Biochemist: The target is a putative XRE family plasmid maintenance antidote protein from Pantoea: MLSVTIMKNSGVFMDGRTSPGQFLAYLMAEQDISVELFCRLAGLDNAAVWSLLSDQLPVTQEVADRLGKVFHSPGFWLIRQAMWELKQPAADDLRD

The starting binder is an antibody Fv: VH: EVTLKESGPALVKPTQTLTLTCTFSGFPISPYNLDVGWIRQPPGKALEWLANITPFDLKWYNPSLKNRLTISKDTSKNQVVLTMTNMDPVDTATYYCARLWRGTMVVWGQGTMVTVSS VL: DIQMTQSPSSLSASVGDRVTITCLASEDISNHLAWYQQKPGKAPKLLIYAADKLYSGVPSRFSGSGSGTDYTLTISSLQPEDFATYYCQQGHGESLTFGGGTKVEIK

Where do they meet?

Structural biologist: On a mostly helical target surface that includes Gln22 to Ala29, Trp50 to Gln56, and Ala91 to Asp96. Numbering runs sequentially along each chain, with no antibody scheme. All structures and outcomes here are computed predictions, untested by experiment.

Biochemist: What consequence does VH Y32F+R102N have for binding?

Structural biologist: Predicted binding weakens, so the start stays. VH Tyr32 rests against target Val12, with a backbone hydrogen bond to Gln22, while VH Arg102 only grazes the target. The variant has no reliable pose, so I cannot apportion blame.

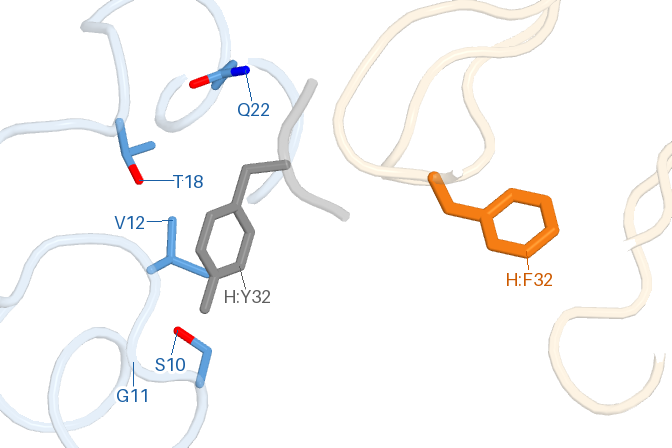
VH Y32F overlaid on the earlier pose near target Val12 and Gln22, with the old side chain gray, the new orange and target residues blue. Dashes in these pictures mark polar contacts in a single prediction; some don't hold up in repeat predictions, and the text doesn't count them.

Biochemist: After VH Y32L + VL H92V, does binding go down?

Structural biologist: Yes, it is predicted to drop. Leucine removes the ring beside target Val12, and valine replaces a histidine that brushes target Ala47, Trp50 and Ser51. Either could matter, and no dependable pose emerges.

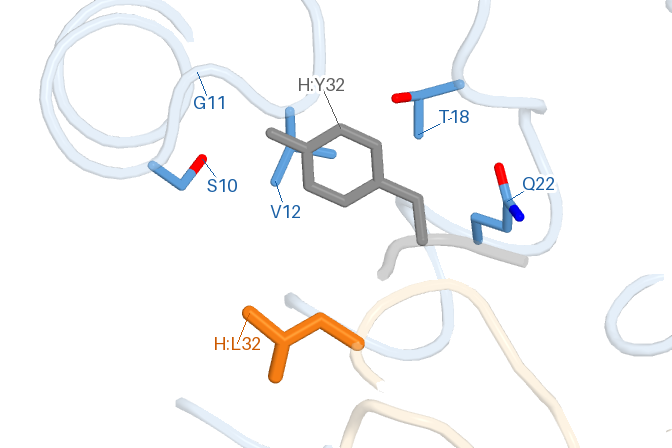
VH Y32L overlaid on the earlier pose near target Val12 and Gln22.

Biochemist: With VH Y32V+W60F, is the binder less sticky?

Structural biologist: Yes, less sticky in the prediction, with an uncertain pose. Both side chains shrink, plausibly reducing packing against target Val12 and Trp50 respectively. VH Tyr32 has not changed alone, so its own importance is unresolved.

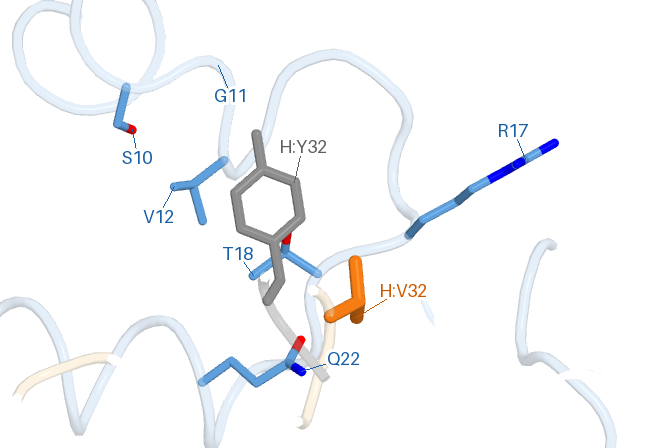
VH Y32V overlaid on the earlier pose near target Val12, Arg17 and Gln22.

Biochemist: What happens when the binder carries VL G91S?

Structural biologist: Predicted binding improves greatly. This CDR-L3 position keeps its backbone hydrogen bond to target Gln56, and serine's hydroxyl adds a bond to the same residue. A small polar group probably suits that glutamine. This becomes the best design so far.

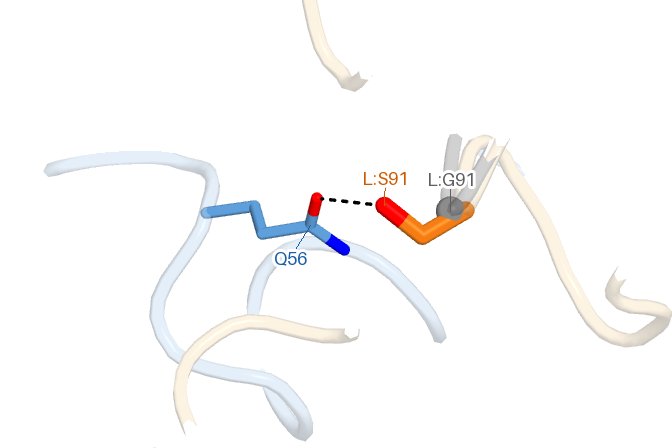
VL G91S beside target Gln56.

Biochemist: Suppose I claim that adding VH N33H + VL E94V makes a better binder. Do you agree?

Structural biologist: I disagree; it is predicted to bind far worse. VH Asn33 hardly reaches target Gln22 in the best design so far, whereas VL Glu94 lies against Trp50. Short, branched valine may lose that contact, but there is no trustworthy pose to confirm it.

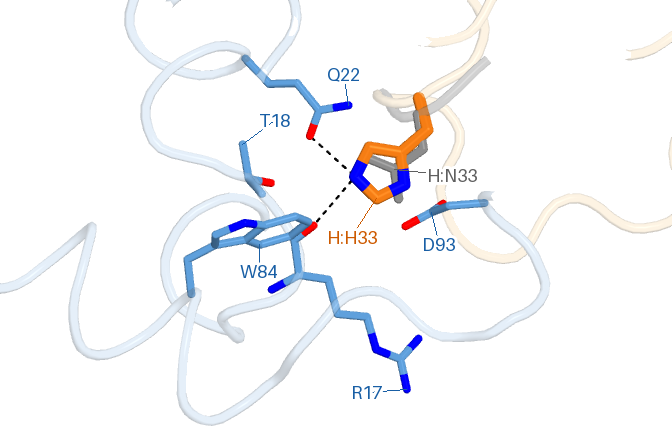
VH N33H near target Arg17, Thr18 and Gln22.

Biochemist: Is binding diminished with VH T54Y + VL Y55L?

Structural biologist: No, predicted binding is enhanced. In CDR-H2, Thr54 has no lasting contact, but tyrosine reaches target Trp50, plausibly a good aromatic match. VL Leu55 keeps the old tyrosine's contact with target Arg95 and loses Ala91. VH Arg99 and Val106 gain packing on target Leu94 and Arg95 respectively, while VH Tyr32 leaves Val12. Both mutations carry forward, with the credit unresolved.

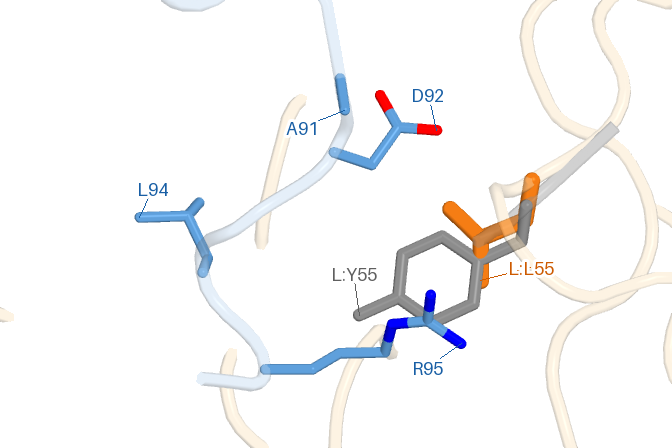
VL Y55L near target Ala91 and Arg95.

Biochemist: What does VH V107D do to binding?

Structural biologist: Computed binding becomes weaker. Val107 in CDR-H3 packs against target Arg95, whereas aspartate holds no steady contact, and VH Val106 loses its Arg95 packing too. Despite arginine's positive charge, nonpolar contact seems preferable here.

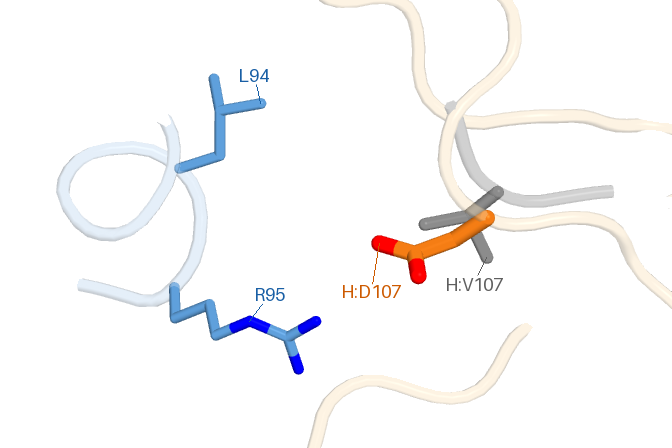
VH V107D near target Leu94 and Arg95.

Biochemist: Does binding fall after VH R102P + VL E94R?

Structural biologist: Yes, predicted binding falls sharply, leaving no credible pose. Proline cannot reproduce VH Arg102's hydrogen bond to target Gln88 and may distort CDR-H3. The VL mutation reverses a charge beside target Trp50. Either could be responsible.

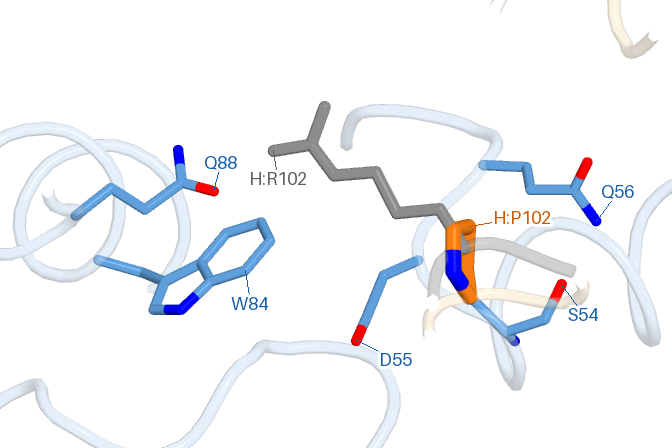
VH R102P overlaid on the earlier pose near target Asp55 and Gln88.

Biochemist: Does VH G103R + VL G93D make the binder less sticky?

Structural biologist: Yes, as modelled. VH Arg103 packs against target Ser54, which glycine only skims, and VL Asp93 grazes Trp50 much as before. However, VL His32 loses a hydrogen bond to target Ser51, and VH Val106 its Arg95 packing. Replacing these glycines with charged residues may shift the loops.

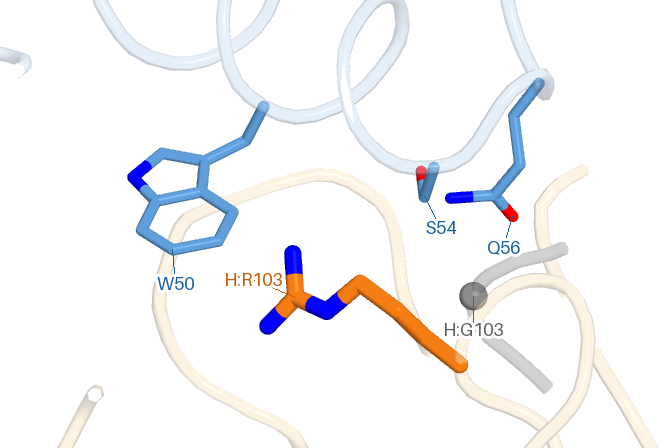
VH G103R near target Trp50, Ser54 and Gln56.

Biochemist: What happens with VH V107Q + VL S56Y?

Structural biologist: Binding is expected to deteriorate greatly. VH Gln107 gives up valine's packing on target Arg95 and merely brushes Leu94. VL Tyr56 trades a backbone hydrogen bond to Arg95 for packing on Asp92. VH Asp35 also ends up near target Asp55, where like charges may repel.

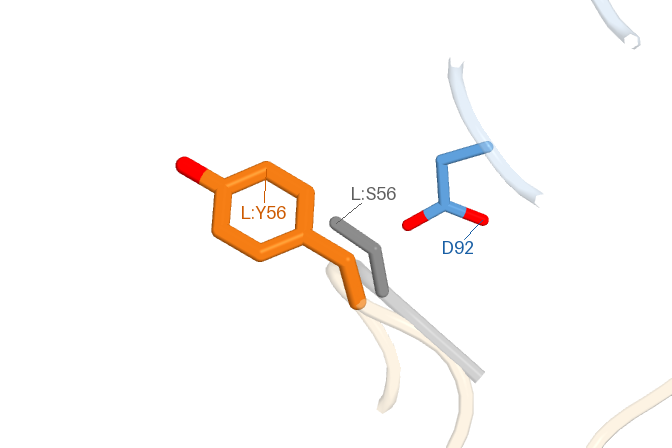
VL S56Y near target Asp92, with the old binder overlaid on the new pose.

Biochemist: Agree or disagree: VH R99K + VL E94R beats the best design so far?

Structural biologist: Disagree; predicted binding is far worse, with no settled pose. VH Arg99 packs against target Leu94 and hydrogen-bonds to its backbone, a geometry lysine may not match. But VL E94R also appears in an earlier large loss, so lysine need not be the cause.

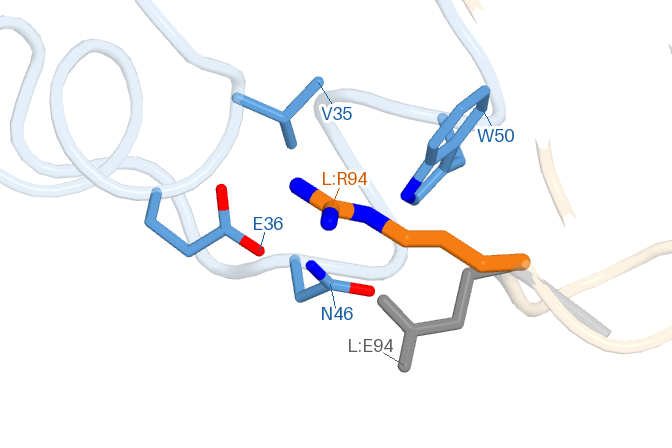
VL E94R overlaid on the earlier pose near target Val35 and Trp50.

Biochemist: Is binding diminished in VL S91Y+E94Q?

Structural biologist: Yes, greatly diminished in the prediction. Tyrosine may be too bulky where serine bonds to target Gln56, and glutamine removes the charge beside Trp50. Without a reliable pose, both explanations are tentative.

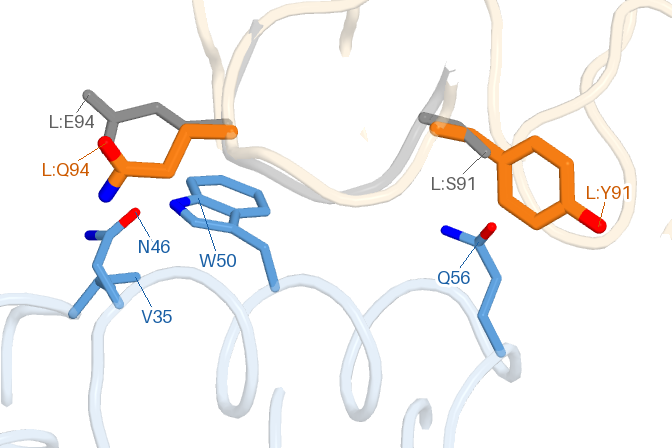
VL S91Y+E94Q overlaid on the earlier pose near target Trp50 and Gln56.

Biochemist: What consequence does VL L55D+S56K have?

Structural biologist: Predicted binding is about unchanged, so neither is kept. In CDR-L2, Asp55 replaces leucine's packing on target Arg95 with a salt bridge, though it sits near negatively charged target Asp92. VL Lys56 forms a salt bridge with Asp92 but loses serine's backbone bond to Arg95. Gains and costs may cancel.

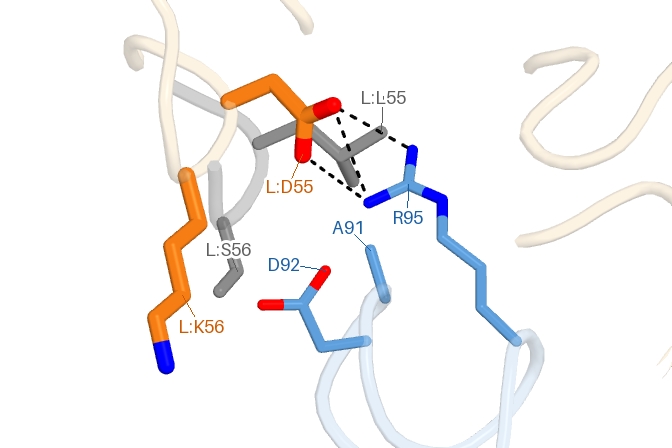
VL L55D+S56K near target Asp92 and Arg95.

Biochemist: After VH V106D, does binding go down?

Structural biologist: Yes, computed binding declines. Aspartate finds no stable partner where valine lies against target Arg95, and VH Val107 loses that contact as well. This mirrors V107D, suggesting that the neighbouring valines work as one nonpolar patch.

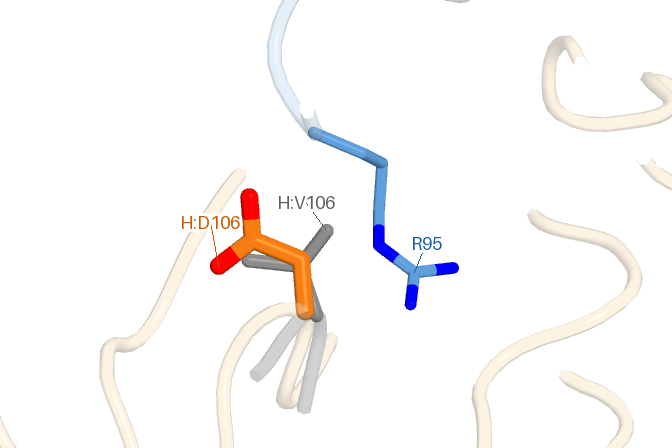
VH V106D near target Arg95.

Biochemist: With VH G103A + VL L55D, does the binder lose stickiness?

Structural biologist: No, it is predicted to become stickier, and both mutations are kept. VH Ala103 lightly touches target Ser54 and Gln56, as glycine does, and now Trp50. VL Asp55 again swaps packing for a salt bridge to target Arg95. VH Trp101 gains a hydrogen bond to the target's Pro89 backbone and packing on Ala90, while VH Val106 exchanges its Arg95 packing for a backbone bond.

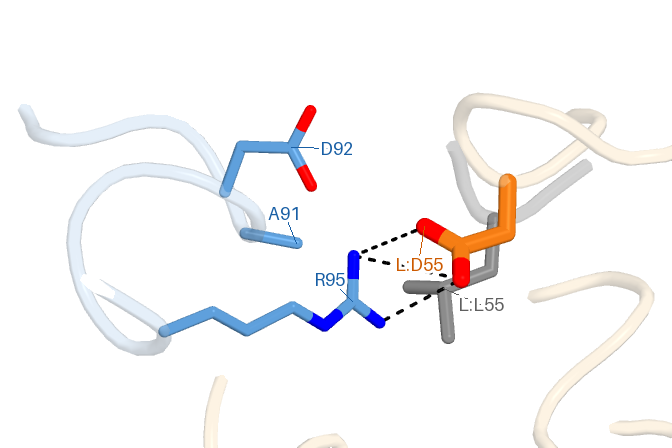
VL L55D near target Ala91, Asp92 and Arg95.

Biochemist: What happens when that design carries VL D55L?

Structural biologist: Predicted binding deteriorates, so aspartate stays. Leucine packs against target Ala91 and Arg95, but the salt bridge goes, along with VH Val2's contacts to Arg95 and VH Trp101's bond to Pro89. This isolates a benefit from VL Asp55, at least alongside VH Ala103; attraction to Arg95 apparently outweighs repulsion from Asp92.

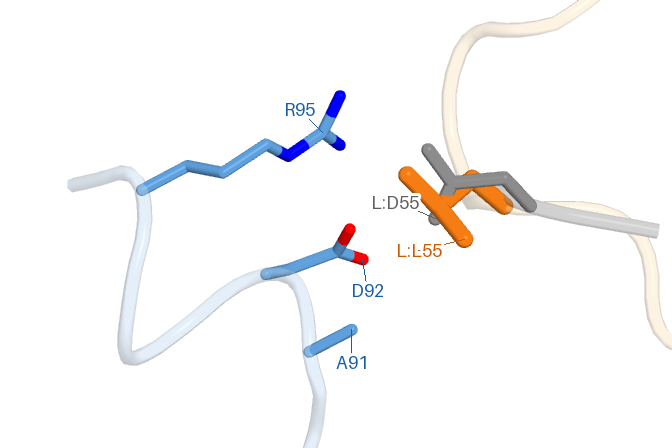
VL D55L near target Ala91, Asp92 and Arg95.

Biochemist: Which design ranks highest overall?

Structural biologist: The one with VH T54Y+G103A and VL Y55D+G91S relative to the start. It ranks far above that design, with a confidently predicted interface: VH: EVTLKESGPALVKPTQTLTLTCTFSGFPISPYNLDVGWIRQPPGKALEWLANIYPFDLKWYNPSLKNRLTISKDTSKNQVVLTMTNMDPVDTATYYCARLWRATMVVWGQGTMVTVSS VL: DIQMTQSPSSLSASVGDRVTITCLASEDISNHLAWYQQKPGKAPKLLIYAADKLDSGVPSRFSGSGSGTDYTLTISSLQPEDFATYYCQQSHGESLTFGGGTKVEIK

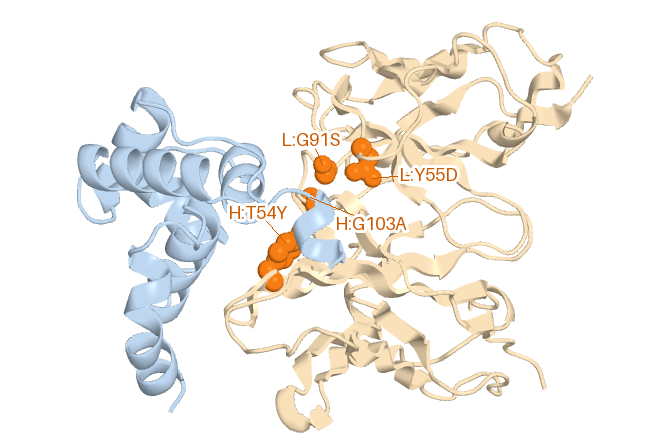
The whole final complex, with the target pale blue, the binder pale orange and side chains that differ from the start as orange spheres.

Biochemist: So what does this target want from a binder?

Structural biologist: Around target Trp50, the predictions favor aromatic packing from VH Tyr54 and Trp60, with VH Phe56 covering the helix at Ala25, Tyr26 and Ala29. Target Gln56 suits a small hydrogen-bonding partner, VL Ser91. Target Gln88 to Leu94 takes hydrogen bonds and packing from VH Arg99, Trp101 and Arg102. Target Arg95 prefers an acid at VL position 55 but valines at VH 106 and 107, so the placement of a complementary charge matters.

The predictions disfavor aspartate at either valine. Less certainly, because the mutations come in pairs, they argue against replacing VH Tyr32 or VL Glu94, and against bulky side chains at VL 91 or VH 103.